An arginine sits in a loop of the phosphocarrier protein HPr from Vibrio breoganii, next to strands that display two phenylalanines. This patch is the site for a 118-residue nanobody. Every structure and binding outcome here comes from computational prediction, and none has been measured.

The target sequence: MKKFQDVVIGDANGLHTRPAAKLAKKASEFKSDITLFYRDGSANAKNLKDIVDLRVQGNATVALSAEGPDSEQALTDLRDLLKEA

The starting nanobody: QVQLVESGGGLVRPGGSLRLSCAASGSISRFSAMGWYRQAPGKQRELVARIFGRDITQYADSVKGRFTISRDNAKNAVYLQMNSLKPEDTAVYYCNARRFGPDDLDYWGQGTQVTVSS

Predicted structure:
């Protein structure tokens, strides 16, 4: 099952290494394929380097997609994580 | 600035098909997503379909299996194939191009009317 969620990043400094690592660790707990979209790029949300390379700025909007058996719970948890300052 | 121009709307009977086109004045590869929204009288505008990059697609539940979004980078255009149309699909359909980022750019076309009626 494929699900989507637009999320405003809560961290004022964006998805730098520490919040990117938290995202990747949490995303890796799910079976779903999870993709993060920002500007004209995308990242595998389970891959720290891919996330950091997007250079997501603070207070920016991103989109998440999750495809798999746990996609709804994955997006719920990841949305809540990304909203945390 | 980017201009979006929709075409292909019209009147069709239930069960019919239409194909909407959205031509962009700028490169569509620069956007995070392109898509189609619709607004029926007395209702809020709702997402119909979005395409991220080349092949990741999102659909409203009400149109899954009936509508298909696609893009053609060579023609700088996005399409919505609408099959098995129902009266509840009647709305103005808007093309949208969104770039997530600090500016959070959000461009809209003027809309094209789709009417599904006996």
């Amino acid at each position: 099952m494929k699900k989507f969620q637009d999320v405003v990043i809560g961290d004022a400094n964006g998805l730098h290494t520490r919040p990117a690592a938290k995202l990747a660790k949490k995303a890796s707990e799910f079976k779903s394929d999870i993709t993060l979209f920002y500007r004209d790029g995308s990242a595998n949300a389970k891959n720290l380097k891919d996330i950091v390379d997007l250079r997501v700025q603070g207070n920016a909007t991103v989109a998440l997609s999750a495809e798999g058996p746990d996609s709804e719970q994955a997006l719920t948890d990841l949305r809540d994580l990304l909203k945390e300052a | 600035q980017v201009q979006l121009v929709e075409s292909g709307g019209g009147l069709v009977r239930p069960g019919g098909s239409l194909r909407l086109s959205c031509a962009a004045s700028g490169s569509i590869s620069r956007f995070s997503a392109m898509g189609w929204y619709r607004q029926a009288p007395g209702k809020q505008r709702e997402l119909v379909a979005r395409i991220f990059g080349r092949d990741i697609t999102q659909y409203a539940d009400s149109v899954k299996g009936r509508f298909t979004i696609s893009r053609d980078n060579a023609k700088n255009a996005v399409y919505l194939q609408m099959n098995s149309l129902k009266p509840e699909d009647t709305a103005v359909y808007y093309c949208n191009a969104r770039r997530f980022g600090p500016d959070d750019l959000d461009y809209w076309g003027q809309g094209t009317q789709v009417t599904v009626s006996s």

Numbering runs sequentially along each chain, with no antibody scheme applied. At the start, the binder's CDR1 and CDR3 loops meet target Arg39, while CDR2 lies against target Phe4 and Phe37.

## Variant 1: p.Ser29Asp

The p.Ser29Asp variant is predicted to bind about as strongly as the starting design, which stays the running best. Serine and aspartate at this CDR1 position both only graze target Asp40, probably too lightly for the added charge to matter.

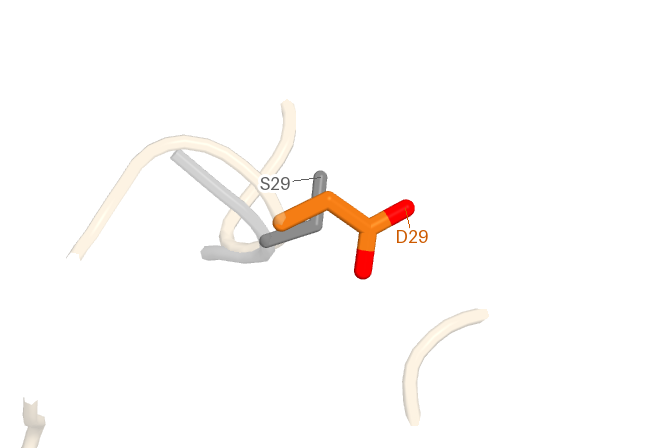
The site of p.Ser29Asp, with the old side chain gray and the new one orange; target residues, blue in close-ups, are too distant to appear. Each close-up shows one of several predicted models, with close polar atoms joined by dashes; the description keeps to bonds found in a majority of the models.

## Variant 2: p.Ile56Val

With p.Ile56Val, the target is expected to be held more tightly, and the substitution is carried forward. Valine rests against target Phe4 and Phe37 just as isoleucine does. The contacts don't explain the gain, though a smaller branched side chain may fit this part of CDR2 more comfortably.

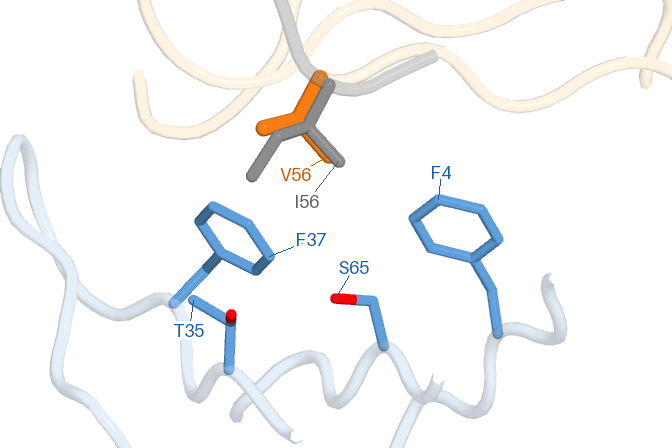
The p.Ile56Val substitution with target Phe4, Thr35, Phe37 and Ser65.

## Variant 3: p.Gln58Met

Next, p.Gln58Met versus the running best: predicted binding is far weaker. Both side chains lie against target Phe4 from CDR2, so no lost contact accounts for the drop. Methionine is similar in length but lacks glutamine's polar amide.

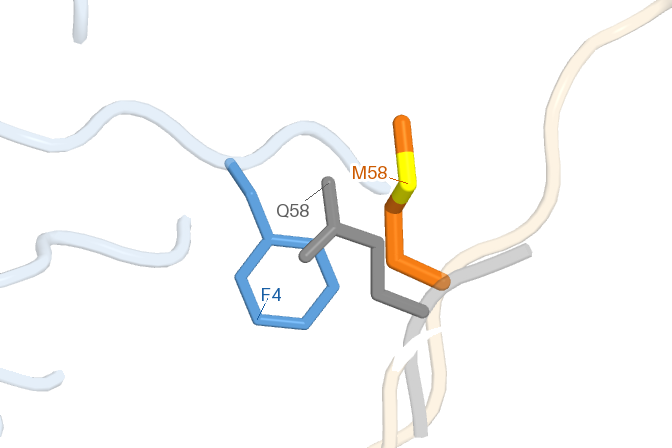
The p.Gln58Met substitution beside target Phe4.

## Variant 4: p.Pro102Ala

The modelled effect of p.Pro102Ala is reduced target engagement. In CDR3, proline leans on target Gln57, whereas alanine makes a backbone hydrogen bond to it. That bond apparently cannot replace the ring's packing or its stiffening of the loop.

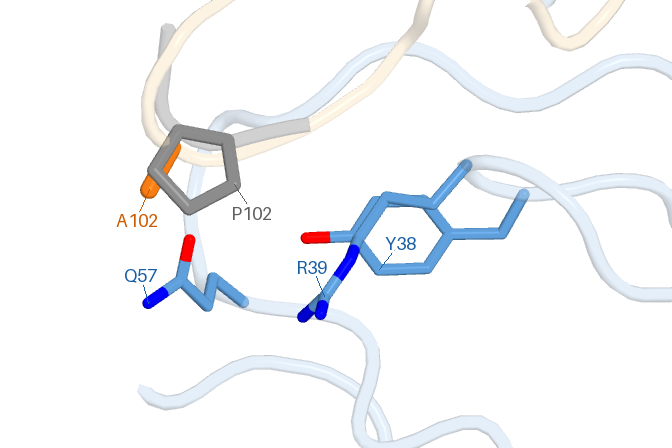
The p.Pro102Ala substitution with target Tyr38, Arg39 and Gln57.

## Variant 5: p.Gly101Val

Against the running best, p.Gly101Val is predicted to make a much poorer binder. This CDR3 glycine only brushes target Tyr38 and Arg39, yet with valine the nanobody cannot be placed reliably. The loop may need glycine's backbone freedom or its tiny size.

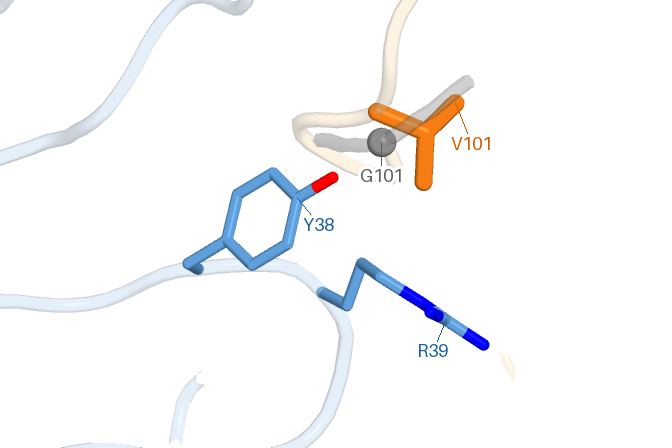
The p.Gly101Val substitution near target Tyr38 and Arg39.

## Variant 6: p.Arg99Trp

The p.Arg99Trp variant is computed to bind less strongly than the running best. Arg99 in CDR3 lies against target Arg39 despite their like charges, and in this comparison also forms a salt bridge with target Asp40.

Tryptophan touches both residues, and binder Asp104 gains a hydrogen bond to target Thr61. However, the salt bridge goes, as does the backbone-to-backbone hydrogen bond between binder Ser32 and target Arg39. Those losses may outweigh any relief from repulsion.

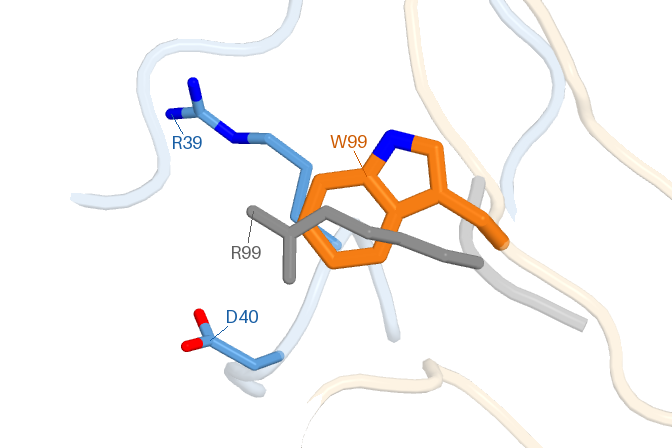
The p.Arg99Trp substitution with target Arg39 and Asp40.

## Variant 7: p.Ser32Trp

Should p.Ser32Trp be adopted, the target is expected to be held far more weakly. Ser32 in CDR1 hydrogen bonds to the backbone of target Arg39 through both its own backbone and its side chain. Tryptophan yields no trustworthy arrangement of the complex, plausibly because it is too bulky for so close an approach.

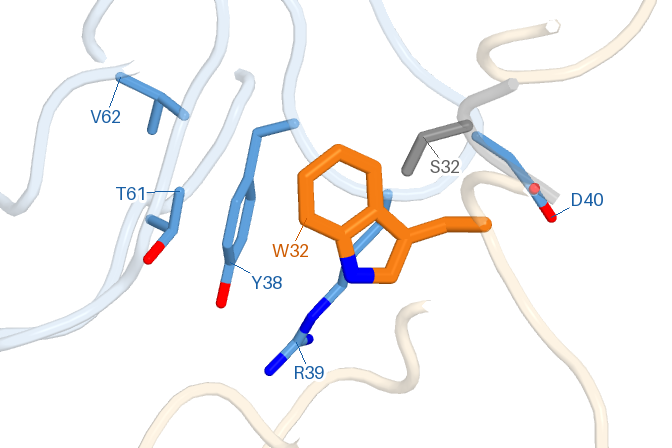
The p.Ser32Trp substitution among target Tyr38, Arg39, Asp40, Thr61 and Val62.

## Variant 8: p.Phe52Lys

Set p.Phe52Lys against the running best, and predicted binding is much weaker. Phe52 in CDR2 covers target Phe4, Phe37 and Ala63, while lysine leaves the binding geometry uncertain. A flexible, charged side chain is probably a poor match for this nonpolar patch.

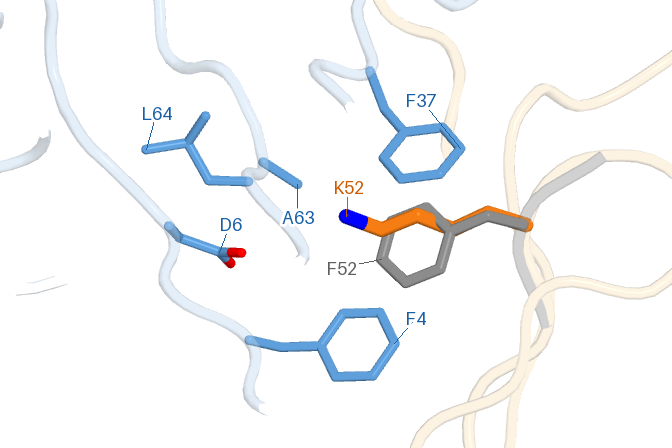
The p.Phe52Lys variant laid onto the earlier design's pose, with target Phe4, Asp6, Phe37, Ala63 and Leu64.

## Variant 9: p.Met34Leu

Predicted target engagement improves with p.Met34Leu, which joins p.Ile56Val in the running best. Neither side chain at this CDR1 position keeps up a contact with the target, so the interface offers no explanation. The position usually faces a nanobody's core, where leucine might support the loops better.

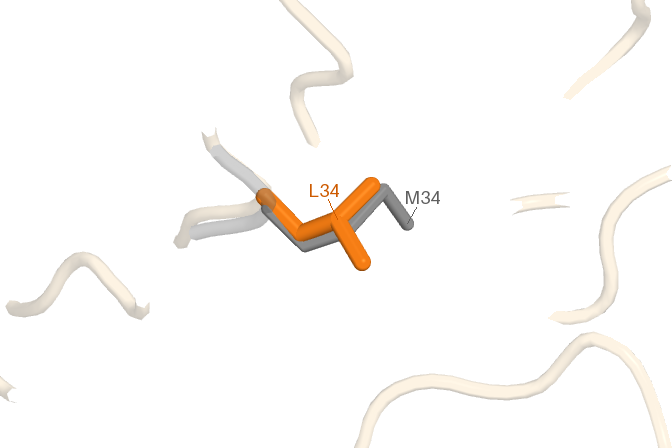
The p.Met34Leu substitution, with no target residue near enough to draw.

## Variant 10: p.Gln58Leu

The p.Gln58Leu substitution is predicted to leave a far poorer binder. Leucine keeps the contact with target Phe4, and binder Phe100 even gains one with target Asp6, so contacts again miss the cause. With both methionine and leucine faring badly, glutamine's polarity or shape seems to matter.

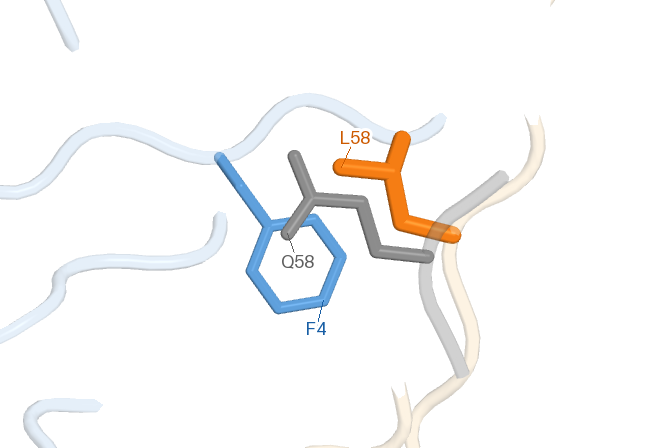
The p.Gln58Leu substitution beside target Phe4.

## Variant 11: p.Arg54Lys

The p.Arg54Lys variant is modelled as binding about as strongly as the running best, so arginine stays. The swap preserves a positive charge in CDR2, and neither residue consistently reaches the target.

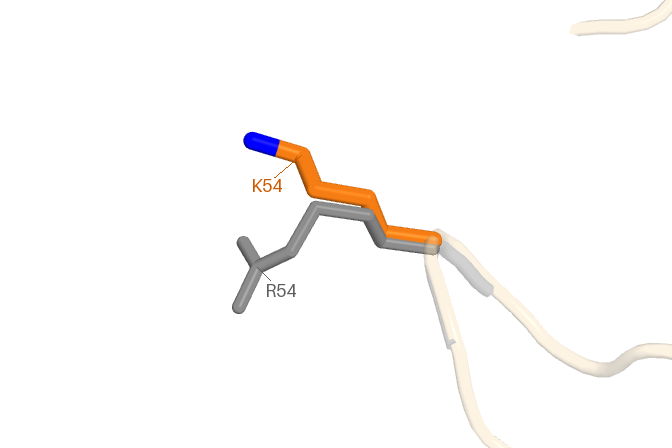
The p.Arg54Lys substitution, with no target residue within drawing distance.

## Variant 12: p.Gly53Pro

With p.Gly53Pro, the predicted hold on the target tightens, making this the running best. Glycine has no lasting target contact, whereas proline nestles against target Phe37, Asp40 and Gly41. The ring adds contact surface and may also steady CDR2 beside binder Phe52.

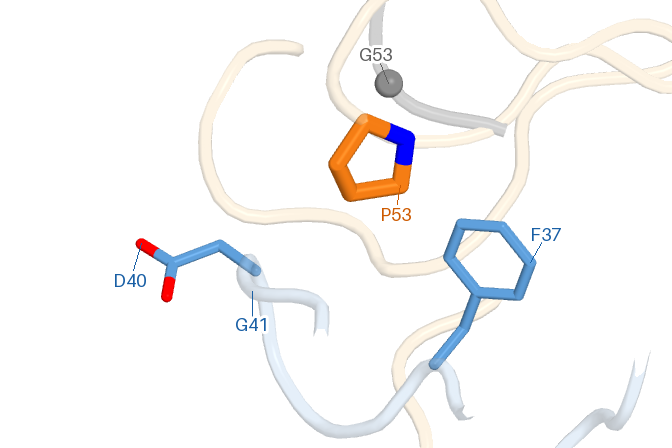
The p.Gly53Pro substitution with target Phe37, Asp40 and Gly41.

## Variant 13: p.Phe31Tyr

Now p.Phe31Tyr versus the running best: they are predicted to bind about the same, and phenylalanine stays. Either ring in CDR1 merely skims target Arg39 and Asp40. Binder Pro53 loses its contact with target Asp40 at no evident cost.

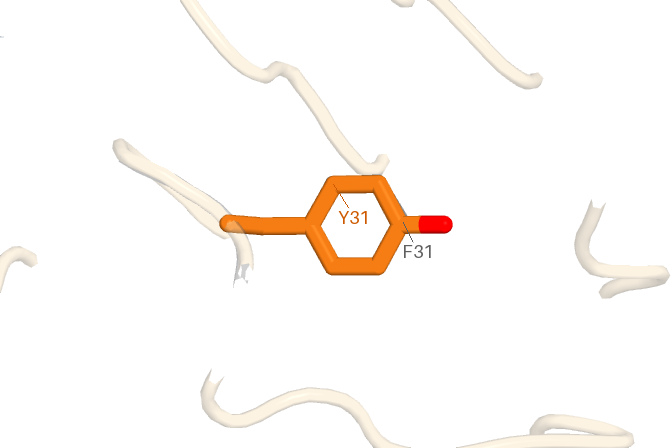
The p.Phe31Tyr substitution, with no target residue close enough to show.

## Variant 14: p.Thr57Leu

Computed engagement with p.Thr57Leu is comparable to the running best, and the substitution is not kept. A backbone hydrogen bond from this CDR2 position to target Lys2 gives way to glancing contact with target Lys2 and Phe4, suggesting that the bond contributes little.

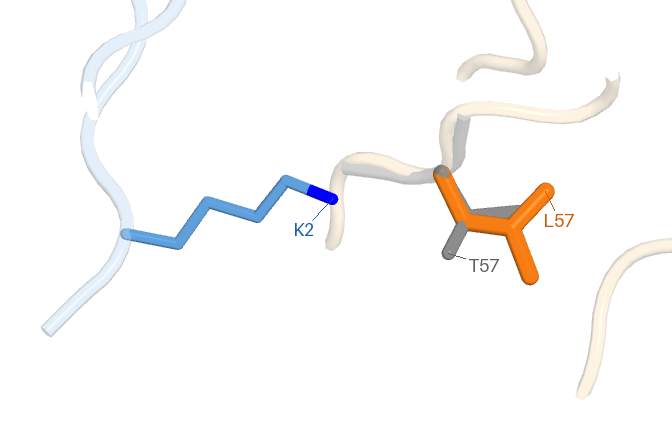
The p.Thr57Leu substitution beside target Lys2.

## Variant 15: p.Phe100Leu

Against the running best, p.Phe100Leu is predicted to give a poorer binder. In CDR3, leucine preserves the backbone hydrogen bond with target Arg39 and the packing against target Thr61, Val62 and Ala63. It loses target Tyr38, however, and binder Pro53 loses target Asp40. The larger ring probably spans this surface better.

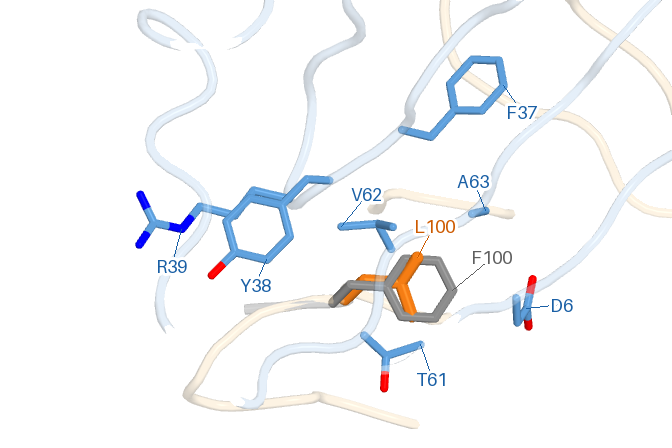
The p.Phe100Leu substitution among target residues including Tyr38, Arg39, Thr61, Val62 and Ala63.

## Variant 16: p.Phe52Tyr

The p.Phe52Tyr variant is expected to bind about as well as the running best, which stays unchanged. Tyrosine covers the same target residues, Phe4, Phe37 and Ala63. Taken with the lysine result, this suggests that the ring matters and an added hydroxyl is tolerated.

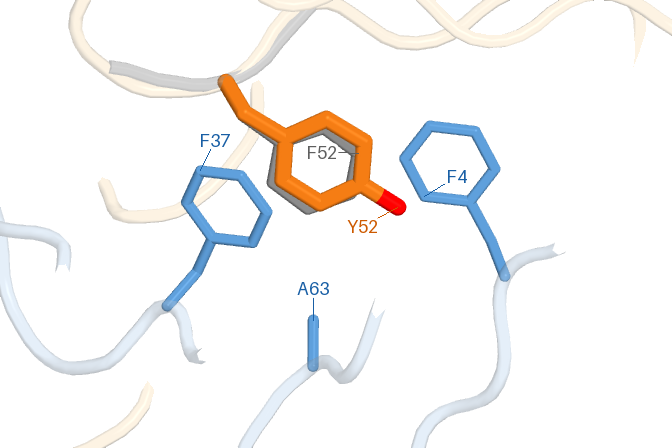
The p.Phe52Tyr substitution with target Phe4, Phe37 and Ala63.

## Variant 17: p.Ser32Leu

Adopting p.Ser32Leu is predicted to loosen the hold on the target greatly. Where serine hydrogen bonds to the backbone of target Arg39, leucine, like tryptophan, gives no dependable bound structure. Both add bulk and remove the hydroxyl, and either change could be responsible.

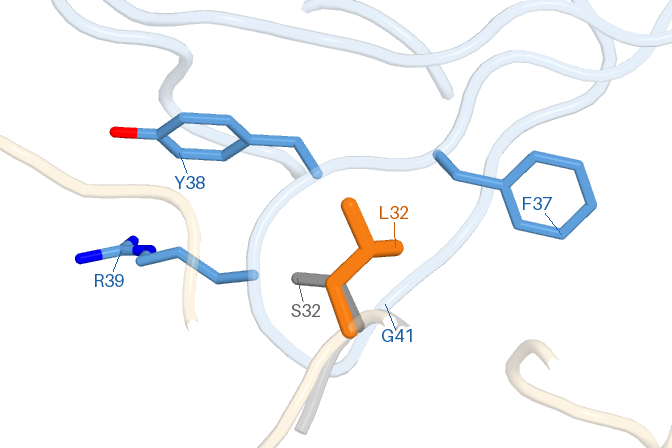
The p.Ser32Leu substitution with target Phe37, Tyr38, Arg39 and Gly41.

## Variant 18: p.Arg99Asn

Compare p.Arg99Asn with the running best, and modelled binding is weaker. Asparagine removes the like-charge pairing but hardly reaches target Arg39, although binder Ser32 gains packing there. Since tryptophan also falls short, arginine's long, flexible, charged side chain seems worth any repulsion.

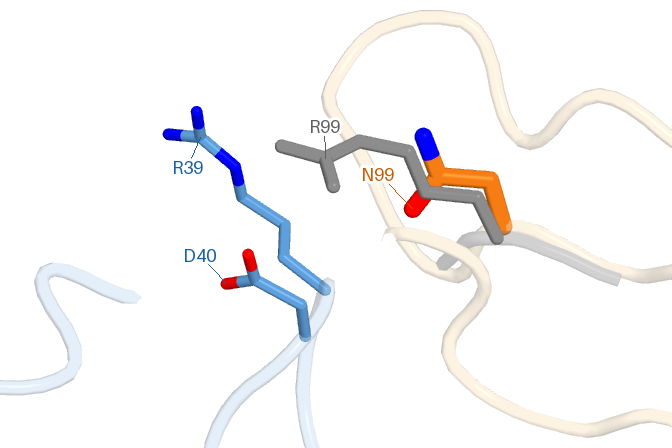
The p.Arg99Asn substitution near target Arg39 and Asp40.

## The final design

The overall best is p.Met34Leu + p.Gly53Pro + p.Ile56Val. It is predicted to bind far better than the starting design, and its interface is modelled with confidence.

Its sequence: QVQLVESGGGLVRPGGSLRLSCAASGSISRFSALGWYRQAPGKQRELVARIFPRDVTQYADSVKGRFTISRDNAKNAVYLQMNSLKPEDTAVYYCNARRFGPDDLDYWGQGTQVTVSS

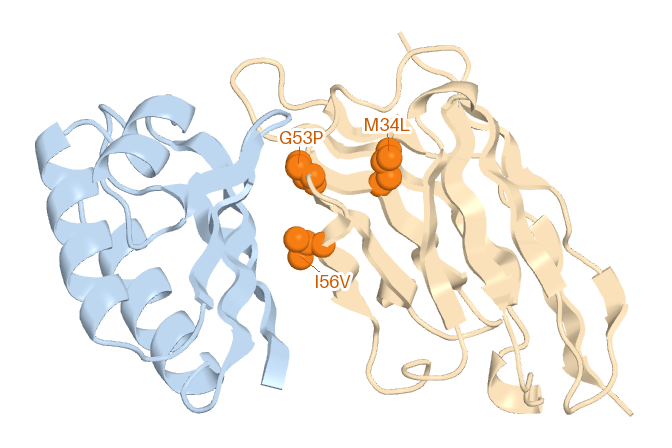
The whole final complex, with the target pale blue, the binder pale orange and the side chains of p.Met34Leu + p.Gly53Pro + p.Ile56Val as orange spheres.

## What this target wants

The predictions favor a binder that grips the backbone of target Arg39 through two residues: a small, polar Ser32 and an aromatic Phe100, whose ring also spans target Tyr38, Thr61, Val62 and Ala63. The surrounding CDR3 does best with Arg99, Gly101 and Pro102.

Over target Phe4 and Phe37, they favor an aromatic ring at binder position 52, compact nonpolar Pro53 and Val56, and glutamine at 58. Binder Leu34 appears to help indirectly. Binder Arg50 forms a salt bridge with target Asp6, though no variant tests its value, and the substitutions tried at binder positions 29, 31, 54 and 57 make little difference.

The predictions argue most strongly against giving the binder bulk at 32 or 101, lysine at 52, or a hydrophobic replacement at 58. They also discourage shrinking Phe100, trading Pro102 for alanine, or replacing Arg99 merely because it sits beside a like charge.